Side-chain swaps in a minibinder against a Roadblock/LAMTOR2 domain

The surface covered by the binder combined hydrophobic side chains from the target's helices and strands with loops bearing several acidic residues. It belonged to a Roadblock/LAMTOR2 domain-containing protein from a Xanthomonadales bacterium, and the sequence used may represent one domain of that protein.

Target sequence: MSEKDLLVELKRVLNDYLGNVSSTESVFIATLDGHLLLDRSRFEHPLGQVSPMAGSVLGISETLASQLLKQTLQDNIVIMDKNILGLFKVQDKEDSLFFGVICDRLVNLGKMITFAKITTKEINKVLDEQNLM

Starting minibinder, 77 residues: NEYDLYDRGGDDGLYTIEEAEEIMDEHVESSLSKGISKKIIIKRLKGIVKFLALLIPPSQRKKLIEIYNRLKKELEQ

Predicted complex (target, then binder):
Amino acid sequence: MSEKDLLVELKRVLNDYLGNVSSTESVFIATLDGHLLLDRSRFEHPLGQVSPMAGSVLGISETLASQLLKQTLQDNIVIMDKNILGLFKVQDKEDSLFFGVICDRLVNLGKMITFAKITTKEINKVLDEQNLM
Amino acid sequence: NEYDLYDRGGDDGLYTIEEAEEIMDEHVESSLSKGISKKIIIKRLKGIVKFLALLIPPSQRKKLIEIYNRLKKELEQ
């Protein structure tokens, strides 16, 4: 299987989220350091600037959870006046990536999170087929 | 449907090898400054490289792996 087919599959996975959660404005995949890798949007957001800041939010939340509360961070949900931002660790084998979602504020939060978990599993399936290394 | 307004995906690659190297370098530098163990840095770097290989021109994938191996070797010293 060519690696171009895997990129097409990753784009399909992002499109499926947009189709399943109709109030979604943007979806993206980034490194835990916040470098944007792949994205798709219905509404223009400054994802090149959002992604680095989201990485910082995850890092601070991880420290809070693990070092202060002795727990494992699951998800990070940021609720604002017009949007909800969700940050979901892909939980890839290398623990290197997160999936970000920006939805309208009125989104069904349970649906947003449920399909985000499905999406992170789909991302992992595609990455597990990658044989470069 | 293959188009979207803000998709960084393209037929020839989303990133140059130089941009990919910068991402790898910044990951290592940022991780070291945070006191993350070298084993975890290398593990995460591998995941980043696997994804970047899909985003750069296929002809540059060998160079990407060379950069990864160099950084890994430097971290292991």
């Amino acid at each position: 299987m060519s690696e171009k087919d895997l990129l097409v599959e990753l784009k399909r996975v992002l499109n499926d989220y947009l189709g399943n959660v109709s109030s979604t404005e943007s979806v993206f995949i980034a490194t835990l350091d916040g470098h944007l890798l792949l994205d798709r949007s219905r509404f223009e957001h400054p994802l090149g600037q959002v992604s680095p800041m989201a990485g910082s939010v995850l890092g601070i939340s991880e420290t809070l959870a693990s070092q202060l509360l002795k727990q494992t961070l699951q998800d990070n949900i940021v609720i604002m006046d017009k949007n909800i931002l969700g940050l979901f660790k892909v939980q890839d084998k290398e623990d290197s990536l997160f999936f970000g979602v920006i939805c309208d504020r009125l989104v069904n939060l349970g649906k947003m999170i449920t399909f985000a978990k499905i999406t992170t599993k789909e991302i992992n399936k595609v990455l597990d087929e990658q044989n470069l290394m | 449907n293959e188009y979207d307004l803000y998709d960084r995906g393209g037929d020839d690659g989303l990133y140059t090898i130089e941009e990919a190297e910068e991402i790898m370098d910044e990951h290592v530098e940022s991780s070291l400054s945070k006191g993350i163990s070298k084993k975890i840095i290398i593990k995460r770097l591998k995941g980043i490289v696997k994804f970047l290989a899909l985003l750069i021109p296929p002809s540059q994938r060998k160079k990407l792996i060379e950069i990864y191996n160099r950084l890994k070797k430097e971290l292991e010293q």

All structures were computed, and the effect of each swap was inferred from the predicted interface rather than measured. The binder's first helix lay against target Asp33 and His35, its second ran from target Glu94 and Asp95 across to Leu6 and Leu10, and its third met target Leu132 and Met133. A script made each candidate from the best design so far, called the current lead. Every swap was in the binder.

The first candidate changed glycine 9 to methionine in the opening loop, and leucine 52 to glutamine and leucine 55 to glycine in the second helix. Gly9 had grazed target Lys11, while Leu52 brushed target Leu37 and Leu55 rested against it. Engineered into the starting design, the swaps were predicted to loosen binding greatly. Met9 reached target Leu7 and Leu38, but both Leu37 contacts vanished, and binder Phe51 lost target Leu97 and Leu127. Removing two leucines, one for a helix-destabilizing glycine, probably undermined the hydrophobic face.

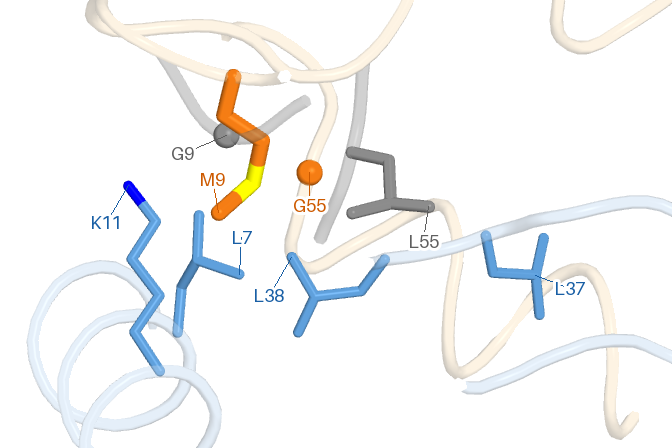
Glycine 9 to methionine and leucine 55 to glycine, with old side chains gray, new ones orange, and target Leu7, Lys11, Leu37 and Leu38 blue. In every panel, a dashed line is a polar contact in that particular model; the text follows the consensus of the predictions, so the two can differ.

Next came arginine 8 to glutamine in the loop and lysine 50 to tyrosine in the second helix. Arg8 had skimmed target Asp39, and Lys50 had formed a salt bridge with target Glu94. With these swaps, the binder was expected to bind less avidly. Gln8 found no partner, and Tyr50 lay against target Glu94, Leu132 and Met133. Aromatic packing may have been a poor substitute for the positive charge.

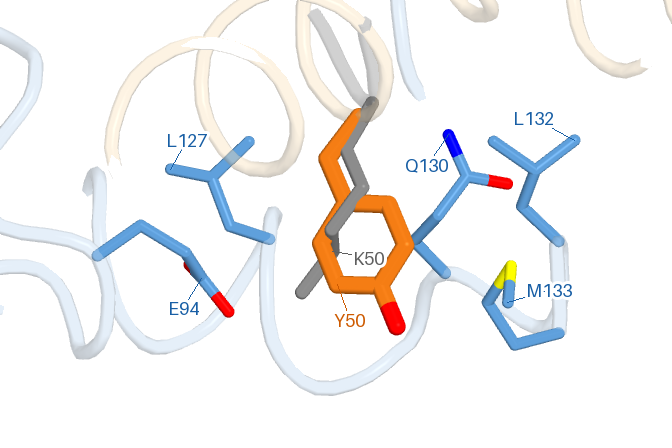
Lysine 50 to tyrosine beside target Glu94, Gln130, Leu132 and Met133.

The third candidate combined tyrosine 15 to phenylalanine with lysine 50 to arginine. Loop residue Tyr15 had hydrogen-bonded to the backbone of target Leu36, and Lys50 had engaged target Glu94, Gln130 and Met133. In the modelling, the pair appeared to boost binding, and this became the current lead. Phe15 settled against target Leu37, while Arg50 added hydrogen bonds to target Gln130 and the Leu127 backbone. Arginine's multiple donors plausibly suited the exposed carbonyls there, although neither swap was tested alone.

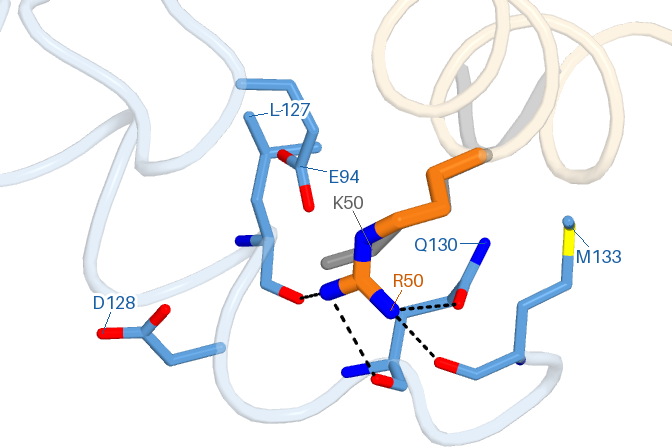
Lysine 50 to arginine beside target Glu94, Leu127, Gln130 and Met133.

In the second helix, lysine 43 to arginine was paired with lysine 46 to glutamate. Both lysines had touched target Glu94, and Lys46 also met target Met133. Built into the current lead, the swaps loosened predicted binding. Arg43 gained a salt bridge to target Asp95, but Glu46 placed a negative charge near target Glu94, and that repulsion was the likelier cause.

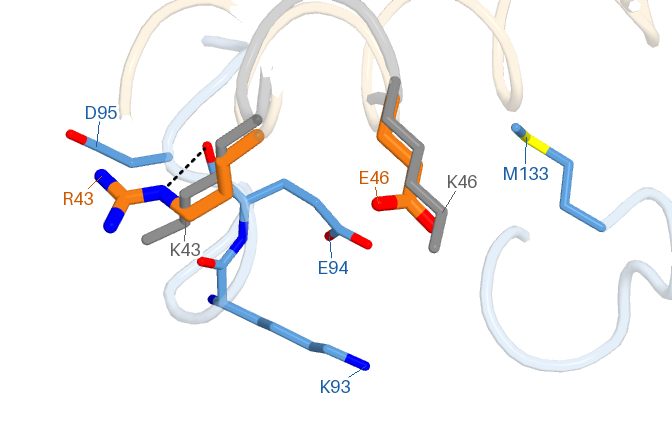
Lysine 43 to arginine and lysine 46 to glutamate beside target Glu94, Asp95 and Met133.

The fifth candidate carried leucine 5 to tyrosine, histidine 27 to phenylalanine and isoleucine 48 to valine. Loop residue Leu5 had made only glancing contacts, His27 in the first helix had hydrogen-bonded to target Asp33, and Ile48 in the second had touched target Thr31. With all three, the binder was predicted to bind more avidly, and it became the current lead. Phe27 covered target Thr31 and Asp33, Val48 kept the Thr31 contact, and binder Ser30 took over hydrogen bonding to Asp33. Tyr5 had no lasting contact, so closer packing around Thr31 seemed a reasonable, though unisolated, explanation.

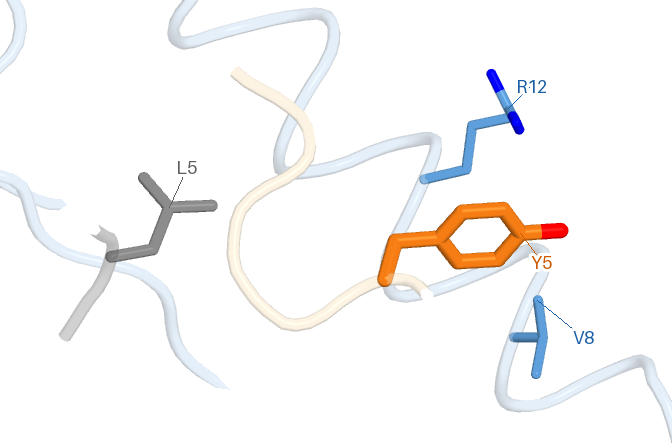
Leucine 5 to tyrosine, with the old binder laid onto the new pose and target Val8 and Arg12 drawn.

Glycine 9 to lysine was then tried with valine 49 to alanine. Gly9 had no stable partner, and Val49 in the second helix had leaned on target Met133. By computation, the pair appeared neutral and was not kept. Lys9 stayed free and Ala49 still reached Met133, suggesting that a smaller side chain sufficed.

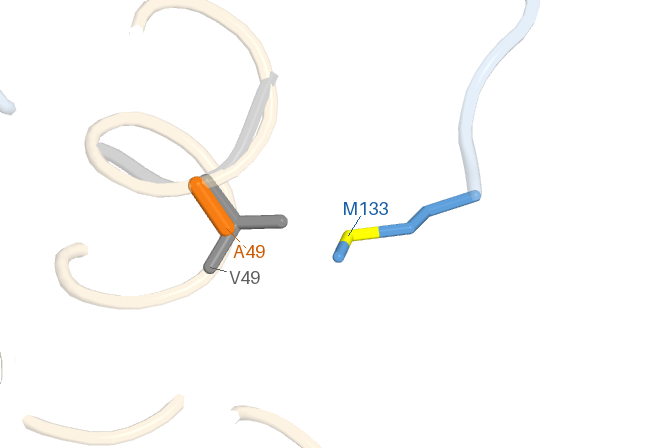
Valine 49 to alanine beside target Met133.

The seventh candidate changed glutamate 2 to asparagine, phenylalanine 15 to tyrosine and glutamate 26 to lysine. Glu2 had been free, Phe15 had touched target Leu37, and Glu26 in the first helix had hydrogen-bonded to target His35. Introduced together, the swaps were predicted to loosen binding. Tyr15 regained its backbone bond and kept Leu37, but the His35 bond disappeared, as did that between binder Ser30 and target Asp33. Disruption of this polar patch probably accounted for the decline.

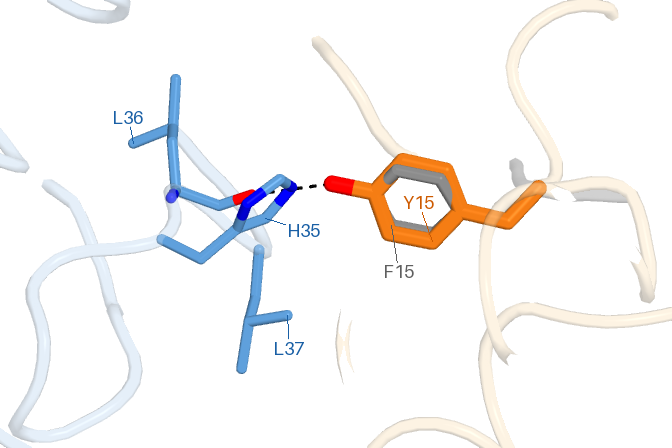
Phenylalanine 15 to tyrosine beside target His35, Leu36 and Leu37.

Glutamate 2 to proline and aspartate 4 to asparagine accompanied leucine 54 to isoleucine. The two loop residues had made little or no contact, whereas Leu54 in the second helix lay against target Leu6 and Gln130. With these swaps, the binder was expected to bind much as before. Ile54 additionally reached target Leu7 and Leu10, but binder Arg50 lost some contact with target Gln130, perhaps cancelling any gain.

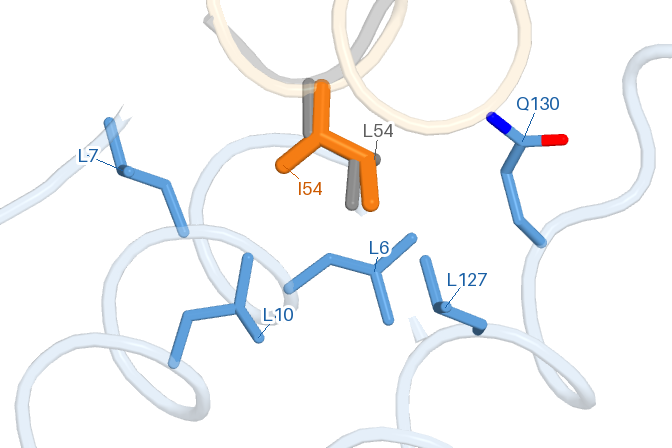
Leucine 54 to isoleucine beside target Leu6, Leu7, Leu10 and Gln130.

The ninth candidate combined tyrosine 6 to alanine, lysine 43 to arginine and phenylalanine 51 to isoleucine. Tyr6 now had no stable partner, Lys43 touched target Glu94, and Phe51 sat among target Leu10, Ile29, Leu37, Leu97 and Leu127. In the predictions, the set appeared neutral. Ala6 and Arg43 made little or no contact, and Ile51 retained that whole hydrophobic cluster, suggesting that an aromatic ring was not essential.

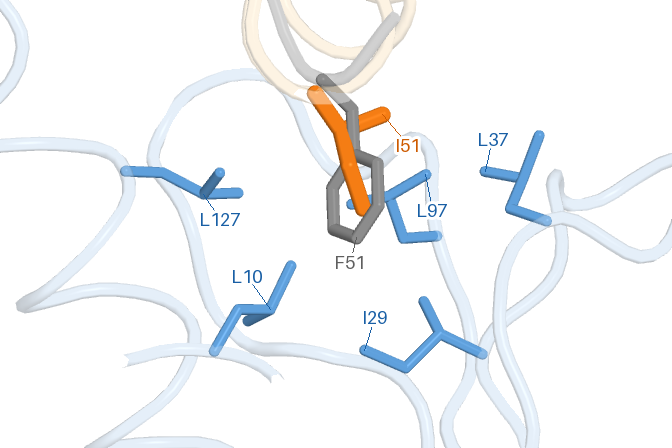
Phenylalanine 51 to isoleucine among target Leu10, Ile29, Leu37, Leu97 and Leu127.

Asparagine 1 to glutamine came with glycine 47 to arginine. Asn1 had brushed target Gly19 and Arg42, and Gly47 in the second helix had skimmed target Glu94 and Ser96. Placed in the current lead, the swaps weakened modelled binding. Arg47 reached target Asn124, Leu127 and Asp128, but binder Arg44 lost its salt bridge to target Asp95, and binder Ser30 its hydrogen bond to target Asp33. The added bulk may have displaced these neighbours.

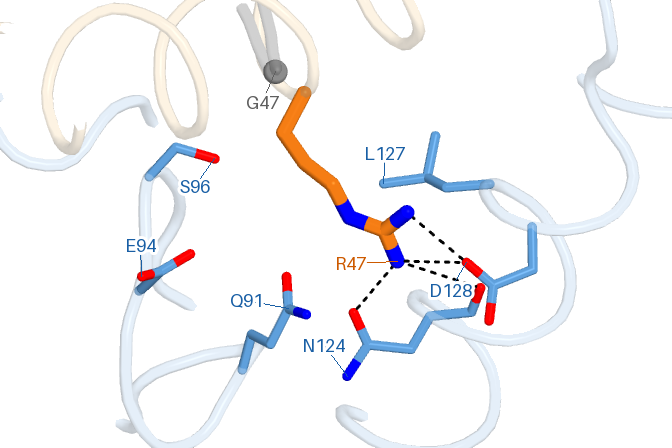
Glycine 47 to arginine beside target Glu94, Ser96, Asn124, Leu127 and Asp128.

The eleventh candidate joined tyrosine 3 to proline with lysine 43 to arginine. Tyr3 had been free of the target, and Lys43 had rested on target Glu94. With both, the binder was predicted to bind about as before. Pro3 grazed target Ser41 and Arg42, and Arg43 added a hydrogen bond to the Glu94 backbone that apparently mattered little.

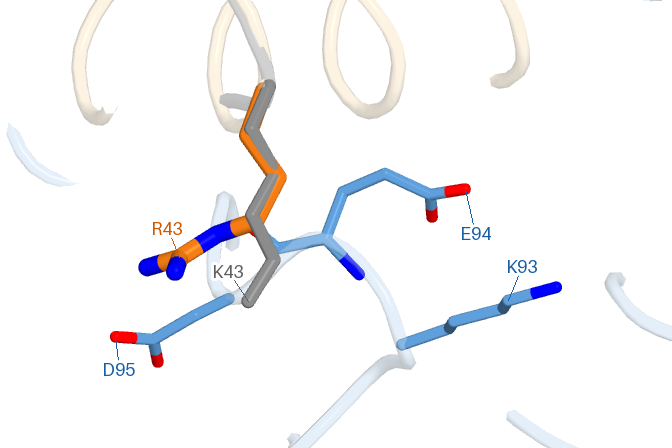
Lysine 43 to arginine beside target Lys93, Glu94 and Asp95.

Tyrosine 6 to alanine was next paired with lysine 46 to arginine. Only Lys46 had held steady contacts, with target Glu94 and Met133. As modelled, the swaps appeared neutral. Arg46 added a salt bridge to Glu94 and a hydrogen bond to the Met133 backbone. Given the earlier glutamate, keeping a positive charge seemed more important than which residue supplied it.

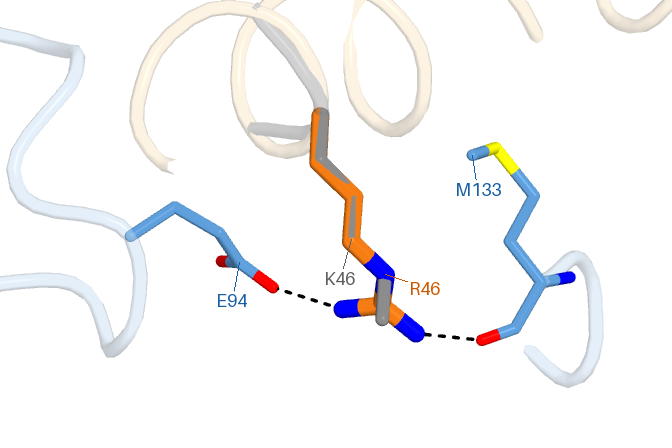
Lysine 46 to arginine beside target Glu94 and Met133.

The thirteenth candidate changed tyrosine 5 to phenylalanine, arginine 50 to histidine and leucine 52 to arginine. Tyr5 had been free, Arg50 had hydrogen-bonded to target Leu127, Gln130 and Met133, and Leu52 had grazed target Leu37. Engineered into the current lead, the swaps sharply loosened predicted binding. The binder could not be placed reliably, so no contacts could explain the result. Histidine may have lacked arginine's reach, or a charge at position 52 may have disturbed the binder's fold.

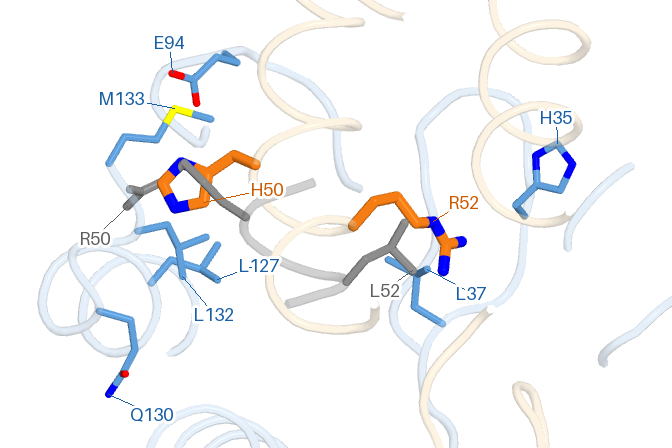
Arginine 50 to histidine and leucine 52 to arginine, with target Leu37, Leu127, Gln130 and Met133.

Tyrosine 6 to alanine and lysine 43 to arginine were then tried as a pair. Tyr6 had lacked a partner, and Lys43 had touched target Glu94. With these, the binder was expected to bind about as avidly as the current lead. Arg43 again bonded to the Glu94 backbone, and its repeated neutrality pointed to Glu46 as the fourth candidate's liability.

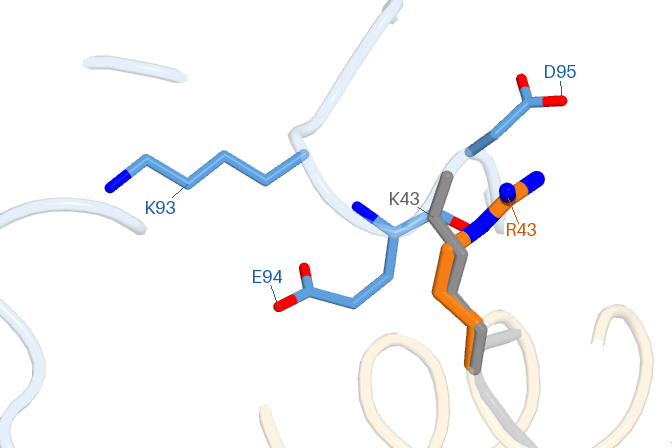
Lysine 43 to arginine near target Lys93, Glu94 and Asp95.

The fifteenth candidate carried asparagine 1 to serine, tyrosine 3 to glutamine and isoleucine 65 to valine. Of the old residues, only Ile65 in the third helix had made firm contact, with target Leu132. In the computed comparison, the set appeared neutral. Val65 touched target Leu132 and Met133, so either branched side chain seemed adequate.

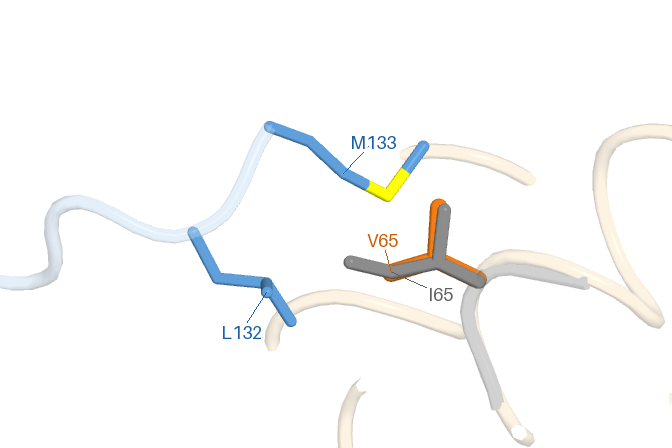
Isoleucine 65 to valine beside target Leu132 and Met133.

Leucine 14 to methionine, leucine 54 to phenylalanine and tyrosine 68 to leucine followed. Loop residue Leu14 had lightly touched target Leu7 and nearby residues, Leu54 had met target Leu6 and Gln130, and Tyr68 in the third helix had covered target Met133. Added to the current lead, the swaps were predicted to loosen binding severely. Met14 lay against target Leu7 and Phe54 gained target Leu10 and Leu127, but Leu68 lost contact, and binder Lys46 left target Glu94 and Met133. Crowding at position 54 or loss of the ring at 68 could have been responsible.

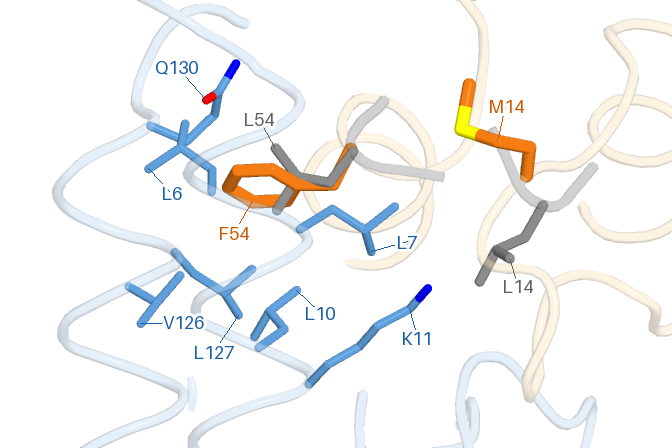
Leucine 54 to phenylalanine and leucine 14 to methionine beside target Leu6, Leu7, Leu10, Leu127 and Gln130.

The seventeenth candidate changed tyrosine 3 to leucine, phenylalanine 27 to histidine and phenylalanine 51 to isoleucine. Tyr3 had been free, Phe27 had covered target Thr31 and Asp33, and Phe51 had occupied the hydrophobic cluster. With these swaps, the binder was predicted to bind less avidly. His27 bonded to Asp33 in place of binder Ser30 and gave up Thr31, while Ile51 lost target Ile29. Because Ile51 had been tolerated earlier, losing Phe27 was the more probable cause.

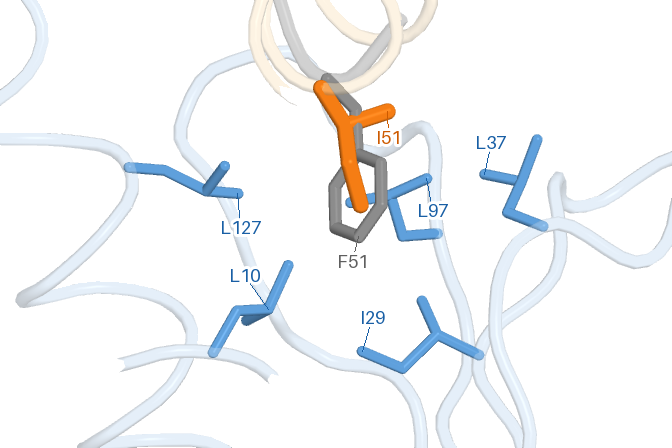
Phenylalanine 51 to isoleucine with target Leu10, Ile29, Leu37, Leu97 and Leu127.

Tyrosine 3 to proline was combined with leucine 54 to isoleucine. Tyr3 had no partner, and Leu54 had rested on target Leu6 and Gln130. In the modelling, the pair appeared neutral. Ile54 touched target Leu6, Leu7 and Leu10 but left Gln130, apparently an even trade.

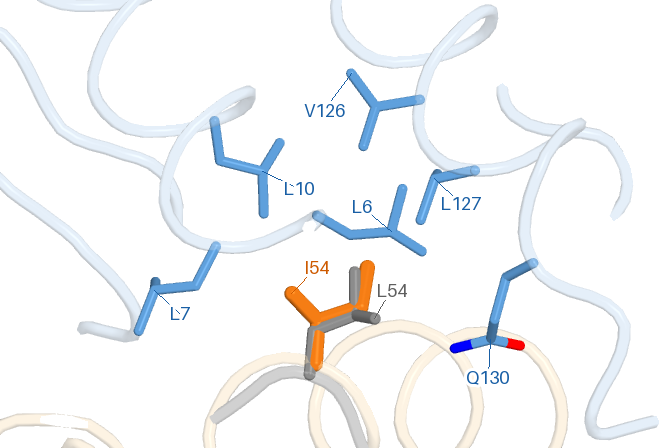
Leucine 54 to isoleucine with target Leu6, Leu7, Leu10 and Gln130.

The nineteenth candidate paired glutamate 2 to proline with lysine 46 to arginine. Glu2 had been free, and Lys46 had lain against target Glu94 and Met133. Built into the current lead, the swaps preserved predicted binding. Arg46 again formed a salt bridge with Glu94, and the contacts did not explain why this brought no gain.

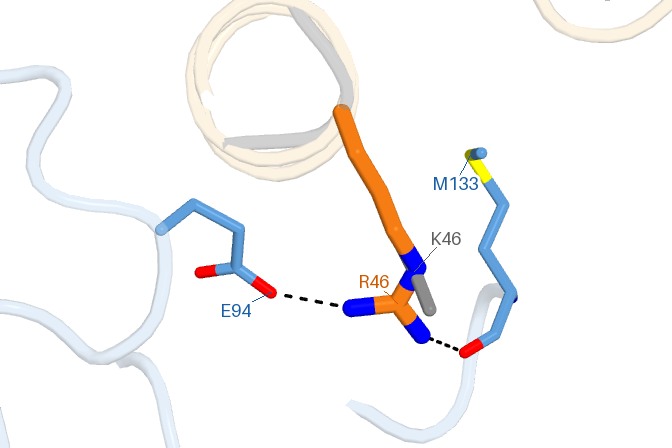
Lysine 46 to arginine near target Glu94 and Met133.

The best design overall was the fifth candidate, which had a confidently modelled interface and was predicted to bind far better than the start. It carried tyrosine 15 to phenylalanine and lysine 50 to arginine, together with leucine 5 to tyrosine, histidine 27 to phenylalanine and isoleucine 48 to valine.

Final sequence: NEYDYYDRGGDDGLFTIEEAEEIMDEFVESSLSKGISKKIIIKRLKGVVRFLALLIPPSQRKKLIEIYNRLKKELEQ

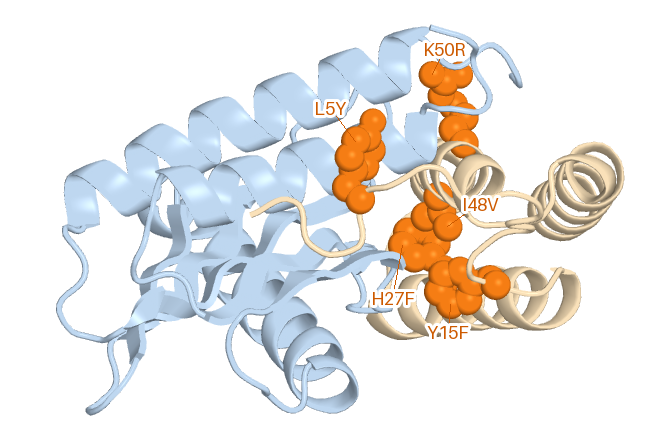
The final complex, with the target pale blue, the binder pale orange and side chains that differ from the start as orange spheres.

The predictions favored a second helix with a hydrophobic face: phenylalanine or possibly isoleucine at binder position 51 for the cluster around target Leu10 and Leu97, leucine or isoleucine at 54, and leucines at 52 and 55. Beside it, they favored arginine at 50 for the backbone near the target's C terminus, and positive side chains at 43, 44 and 46 facing target Glu94 and Asp95. Elsewhere, the preferred binder set Phe15 on target Leu37, Phe27 on target Thr31, Glu26 and Ser30 against target His35 and Asp33, and Ile65 and Tyr68 on target Leu132 and Met133. The binder's first few residues seemed to matter little. Although always tested alongside other swaps, the changes the predictions disfavored were charge reversal at 26 or 46, histidine at 27, bulky side chains at 47 or 54, tyrosine or histidine at 50, polar residues at 52, glycine at 55 and leucine at 68.